Biochemist: One glutamine on our target, limonene-1,2-epoxide hydrolase from Pseudomonadota, is touched by all three CDR loops of the nanobody binder. Here are both chains, numbered sequentially rather than by antibody convention.

Target: MSNIPTVAAFIAAWGKQDIEEIMGFFAENAIYHNIPLDPVQGIEAVRQTITQFVTMGSAIEFDTHFIAEDANGVVLTERTDKFQIKEQWLELPVMGTFEFADGKITKWRDYFDIGQFQQQLAAINAAA

Starting nanobody: QVQLQESGGGLVQAGGSLRLSCAASGSDFSINLMGWYRQAPGKQRELLASIYGNGKTEYADSVKDRFTISRDNAKNTVYLQINSLKPEDTAVYYCNSKPPLRLRNTDDYWGQGTQVTVSS

Modelled complex:
Amino acid sequence: MSNIPTVAAFIAAWGKQDIEEIMGFFAENAIYHNIPLDPVQGIEAVRQTITQFVTMGSAIEFDTHFIAEDANGVVLTERTDKFQIKEQWLELPVMGTFEFADGKITKWRDYFDIGQFQQQLAAINAAA
Amino acid sequence: QVQLQESGGGLVQAGGSLRLSCAASGSDFSINLMGWYRQAPGKQRELLASIYGNGKTEYADSVKDRFTISRDNAKNTVYLQINSLKPEDTAVYYCNSKPPLRLRNTDDYWGQGTQVTVSS
């Protein structure tokens, strides 16, 4: 059974900014790891982190360019994650990995350049 | 460099109210998760309330009917209204700011705290 449709639905939930729908994809002991930062583990810590990102933008669009699944059900994505902040778009290139058990995400790692995020946020704040 | 400055603490009689303020300087904190904590002597620091950039709030069960957190992003300020104060609310109250993403070796930002003392 492929996990690709599950990841596609998960990404769509971010576009809806539906925190409860997003949280429904995670296993109880899931690890969420934005690689430039420390990982967070467990549903309460994951929820806080998700809520912070979902509430950061007035609109969110995770644009998936490529998606693949390995023989063990691990899903790999190349995306541009877009957040509308102060009426401008912050657009962050991201590579992500999703590990699954029993149809739930057990580990989500996102690889990206934190400097690009910080530079774009600074430019948005300067223009506002 | 972000600096947080709490104010509004003091001595108050049981049943009274205070409004604590936390002014942030040095950067725009509008997307940060802001929070109020307290620490009584001999106890661990406890989270009381959090407020997200869009105004969504969360409260500890122990205080959710008496405390109200709010934020004014234009003033870079977070408030905690604390009502129906009891002697057990006596503590140092701290403001906290959590950026959504931060560089390595960056921790949460904390203020110096403001003392609240509730007399019976």

Structural biologist: That is the target's Gln52, in a helix. Every structure here, and every gain or loss in binding, is computed rather than measured.

Biochemist: Would the D28M design outcompete the starting nanobody?

Structural biologist: No, it is predicted to lose badly. Asp28 in CDR1 forms a salt bridge with the target's Lys86. Uncharged methionine rests against target Leu121 instead, and new contacts from the binder's Ser27 to target Asn125 apparently cannot compensate.

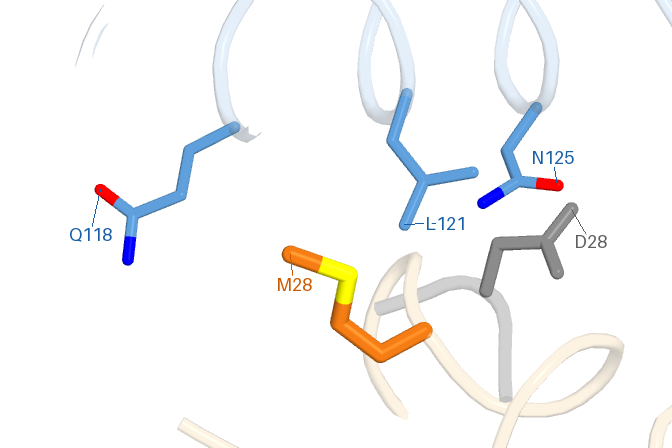
D28M near target Gln118, Leu121 and Asn125, with the old binder overlaid on the new pose: old side chain gray, new orange, target blue. Here and below, any dashes link polar atoms that lie close in one sampled model; the description keeps to bonds found in a majority of the models.

Biochemist: Is D28F/P100V bad news for binding?

Structural biologist: Yes, predicted binding suffers. The salt bridge goes again. In CDR3, Pro100 sits against target Gln52, Phe53 and Met56; valine gives up Met56, and neighboring Leu101 loses target Leu37, Phe53 and Phe112. Either replacement could be responsible.

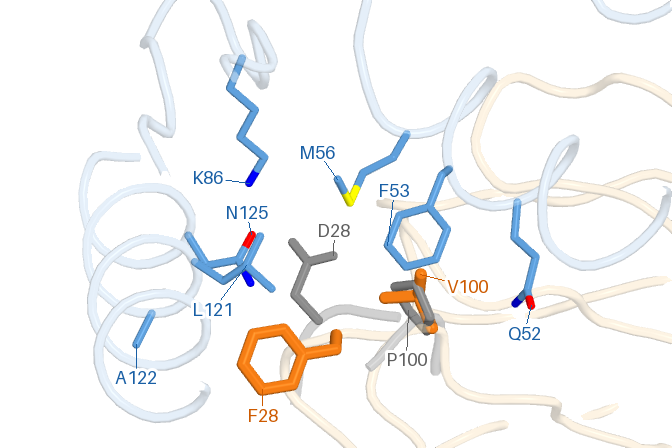
D28F/P100V with target Gln52, Phe53, Met56, Lys86 and Leu121.

Biochemist: Verdict on P100F?

Structural biologist: Strongly detrimental, by prediction. No reliable pose emerges, so I can only infer that phenylalanine suits this spot less than compact, backbone-constraining proline.

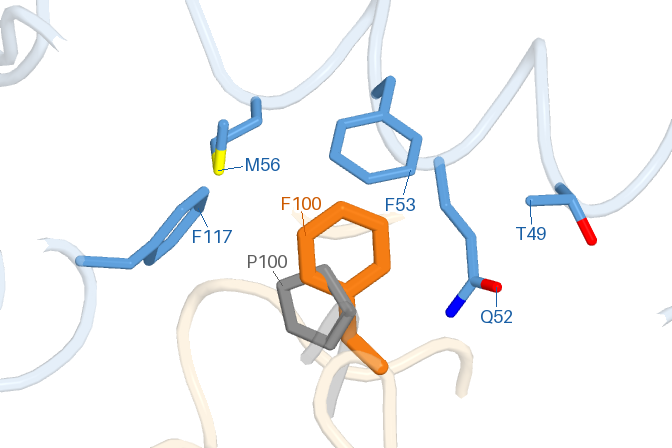
P100F with target Gln52, Phe53, Met56 and Phe117.

Biochemist: Could P99L/L103I beat the current lead, still our starting sequence?

Structural biologist: No, it is expected to lose. Pro99 only grazes target Gln52, whereas Leu99 makes a backbone hydrogen bond to it. But Leu103's packing against target Ile114 fades to a light touch with isoleucine. I cannot separate these CDR3 effects.

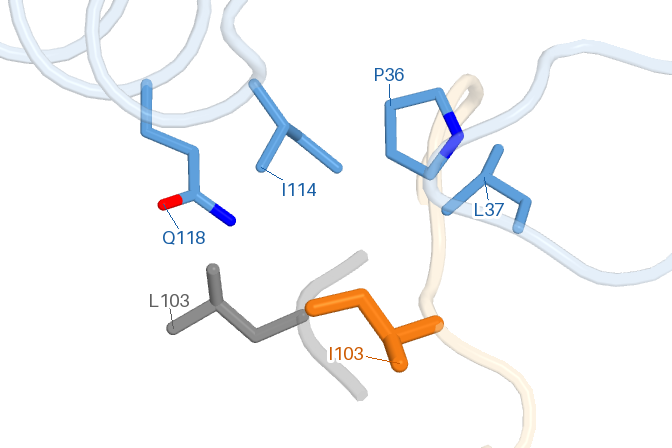
L103I with target Leu37 and Ile114.

Biochemist: Does D28L/K98Q hurt?

Structural biologist: Yes, severely in the model, with no trustworthy pose. It removes Asp28's charge and replaces CDR3's Lys98, which makes a backbone hydrogen bond to target Gln52. Neither can be blamed individually.

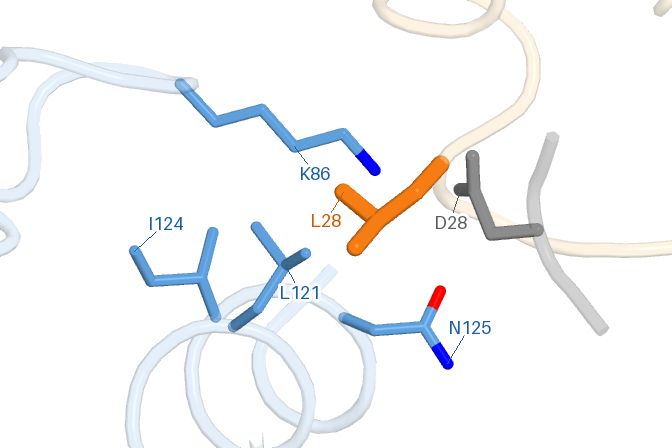
D28L with target Lys86, Leu121 and Asn125.

Biochemist: Your call on L33Q?

Structural biologist: Detrimental, as computed. Leu33 in CDR1 lies against target Gln48 and Gln52; glutamine hardly reaches them. Despite gains elsewhere, the binder's Tyr52 and Pro100 also slip off Gln52. Leucine probably fits the glutamines' carbon stems better than a polar side chain does.

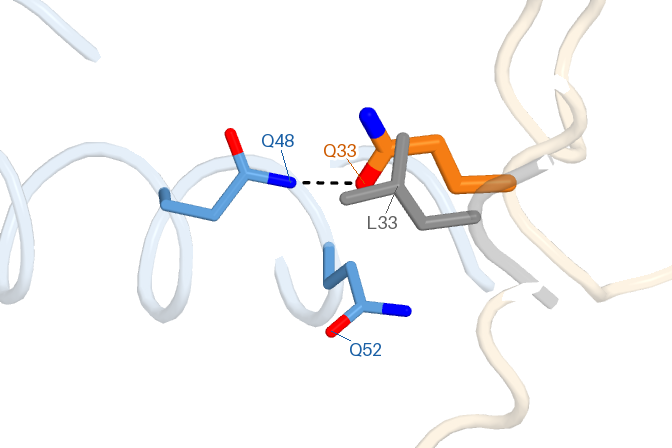
L33Q with target Gln48 and Gln52.

Biochemist: Would L101M outcompete the current lead?

Structural biologist: Yes, the prediction puts it ahead, and it becomes the current lead. Leu101 fills a hydrophobic patch of target Leu37, Phe53, Phe112, Ile114 and Phe117. Methionine keeps only the phenylalanines, and the binder's Leu103 leaves Ile114. However, binder Arg104 gains a salt bridge with target Asp38, and Asn105 a backbone hydrogen bond to it. Perhaps the flexible, unbranched chain lets CDR3 resettle.

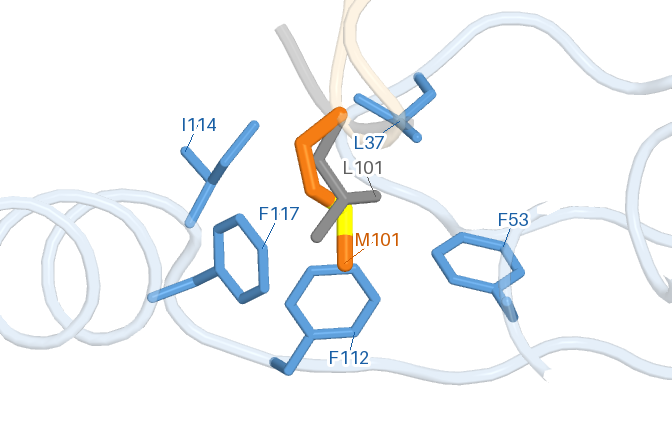
L101M with target Leu37, Phe53, Phe112, Ile114 and Phe117.

Biochemist: Is D28S bad news?

Structural biologist: Yes, modelled binding drops. Serine loses the bridge to target Lys86 and merely brushes Asn125, which aspartate now packs against. The binder's Arg104 also loses its bridge. Polarity without charge seems insufficient.

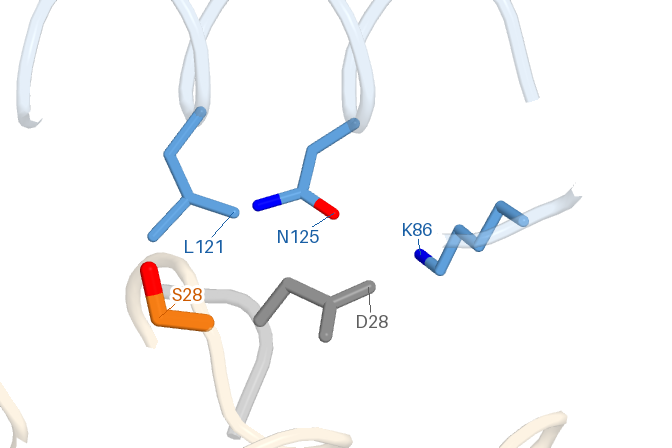
D28S with target Lys86, Leu121 and Asn125.

Biochemist: Verdict on Y52H/N105G?

Structural biologist: Predicted to be very detrimental. The binder's Tyr52, in CDR2, covers target Thr51, Gln52 and Thr55. The smaller histidine hydrogen-bonds to Thr55 but abandons Gln52, while Gly105 loses asparagine's hold on target Asp38. Both losses may matter.

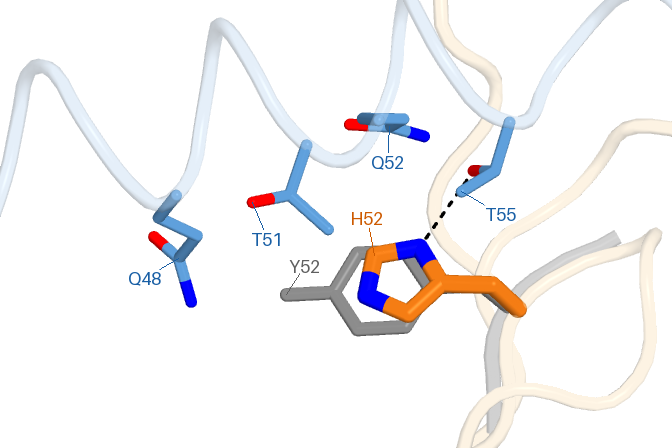
Y52H with target Thr51, Gln52 and Thr55.

Biochemist: Could R102W overtake the current lead?

Structural biologist: No, it is expected to fall far behind, without a dependable pose. Arg102 in CDR3 only skims target Leu37 and Gln52, so its contacts don't explain this.

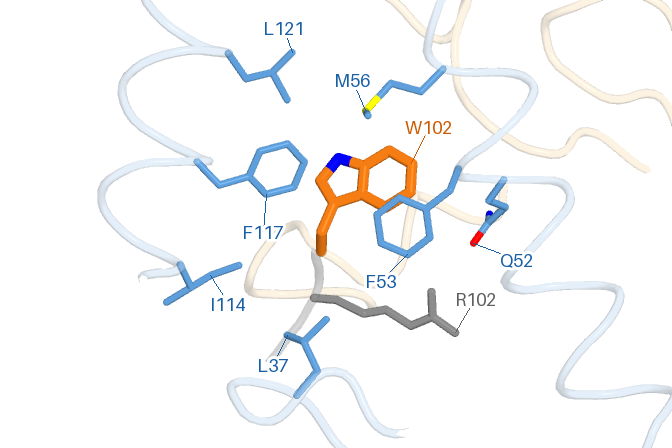
R102W with target Leu37, Gln52 and Phe53.

Biochemist: Does binding suffer with G53A?

Structural biologist: No, predicted binding rises, so it joins L101M in the current lead. Gly53 in CDR2 grazes target Thr55; alanine also brushes target Met56. That explains little, though alanine might steady the loop.

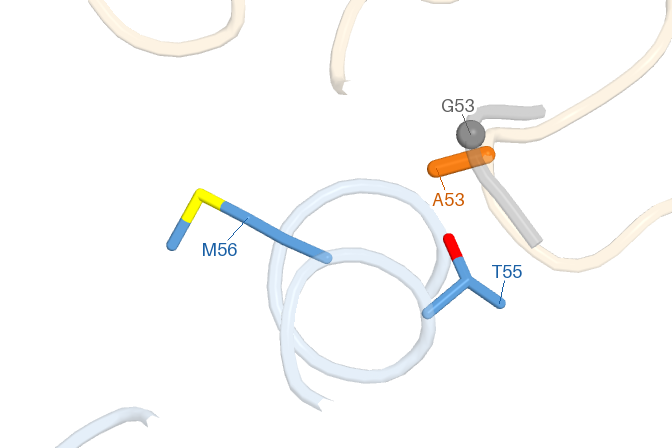
G53A with target Thr55 and Met56.

Biochemist: And the verdict on I31F/Y52D?

Structural biologist: Heavily detrimental in the prediction, with no convincing pose. Ile31 in CDR1 nestles against target Met56 and Leu121. Phenylalanine might crowd them, or aspartate might miss tyrosine's broad contact with the helix.

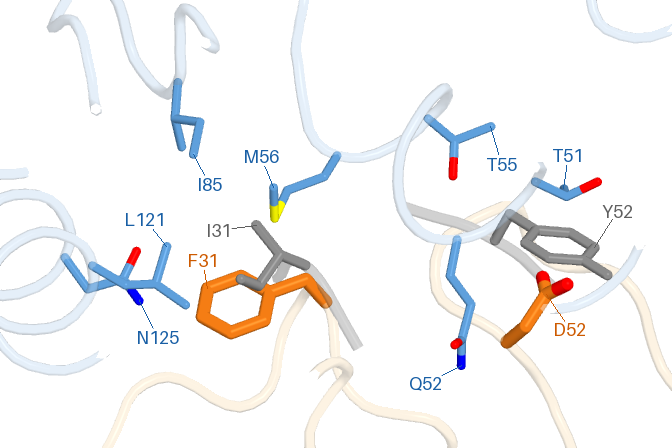
I31F/Y52D with target Thr51, Gln52, Thr55, Met56 and Leu121.

Biochemist: Would Y52R win against the current lead?

Structural biologist: No, it is computed to be far weaker, and its placement is uncertain. A flexible, charged chain presumably cannot replace tyrosine's ring against the target's uncharged threonines and glutamine.

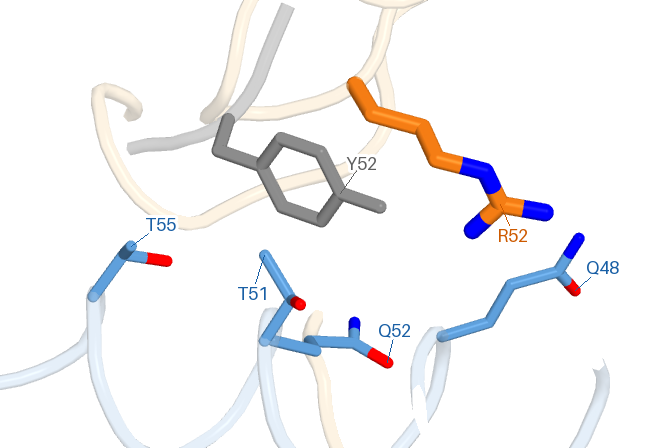
Y52R with target Thr51, Gln52 and Thr55.

Biochemist: Is P100N harmful?

Structural biologist: Yes, predicted binding falls sharply. Asparagine hydrogen-bonds to the backbone of target Gln52 but loses Met56. Binder Arg104 gains contacts, yet Asp28 separates from target Lys86 and Asn125, suggesting a shift across the interface.

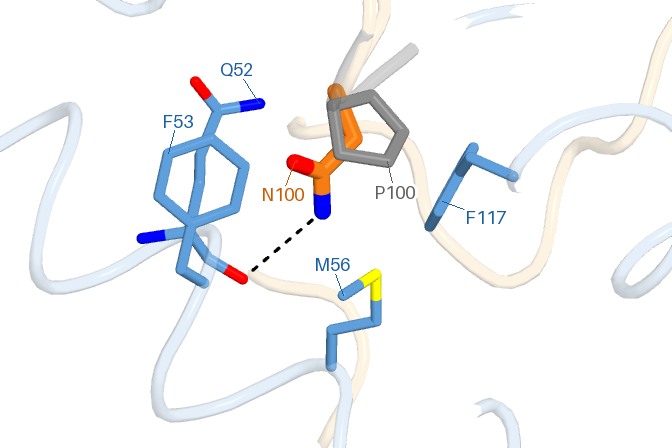
P100N with target Gln52, Phe53 and Met56.

Biochemist: Your ruling on P100Y?

Structural biologist: Strongly detrimental, the model says. Tyrosine reaches target Phe117 and Leu121 but leaves Gln52, Phe53 and Met56. Proline's shape and rigidity may be what every replacement here lacks.

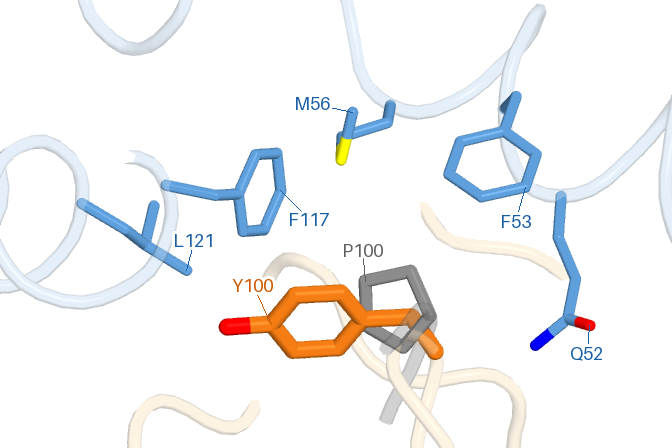
P100Y with target Gln52, Phe53, Met56, Phe117 and Leu121.

Biochemist: Would I31V/L103P outcompete the current lead?

Structural biologist: Yes, it is predicted to, and both replacements stay. Val31 keeps isoleucine's contacts with target Met56 and Leu121. Pro103 lies against target Ile114, as leucine does in the current lead, while binder Met101 and Arg104 gain target Leu37. Proline may brace CDR3, but neither replacement is isolated.

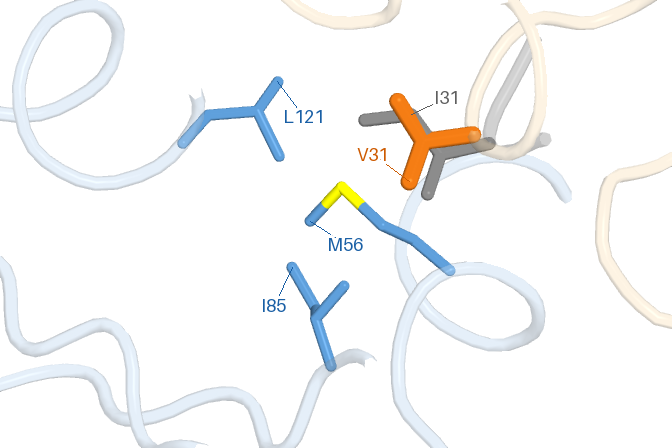
I31V with target Met56, Ile85 and Leu121.

Biochemist: Which design is best overall?

Structural biologist: I31V/G53A/L101M/L103P, with a confidently modelled interface and far better predicted binding than the start.

Final nanobody: QVQLQESGGGLVQAGGSLRLSCAASGSDFSVNLMGWYRQAPGKQRELLASIYANGKTEYADSVKDRFTISRDNAKNTVYLQINSLKPEDTAVYYCNSKPPMRPRNTDDYWGQGTQVTVSS

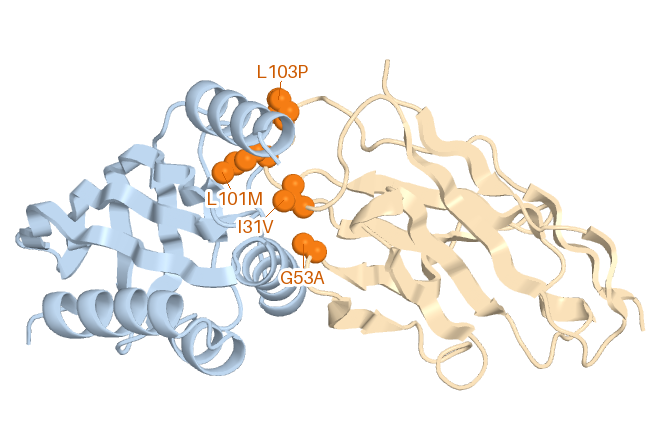
The final complex, target pale blue and binder pale orange, with side chains that differ from the start as orange spheres.

Biochemist: So what does this target want from a binder?

Structural biologist: The predictions favor Met101 against the target's phenylalanines, Pro100 and Leu33 beside its Gln52, Tyr52 along that helix with Ala53 next door, and negatively charged Asp28 facing its Lys86. Compact Val31 and Pro103 are favored as a pair, and Arg104 lies along the target's loop from Ile35 to Asp38. They disfavor neutralizing position 28, replacing Pro100, glutamine at 33, arginine at 52 and tryptophan at 102. A new hydrogen bond is not expected to help reliably when existing packing is lost.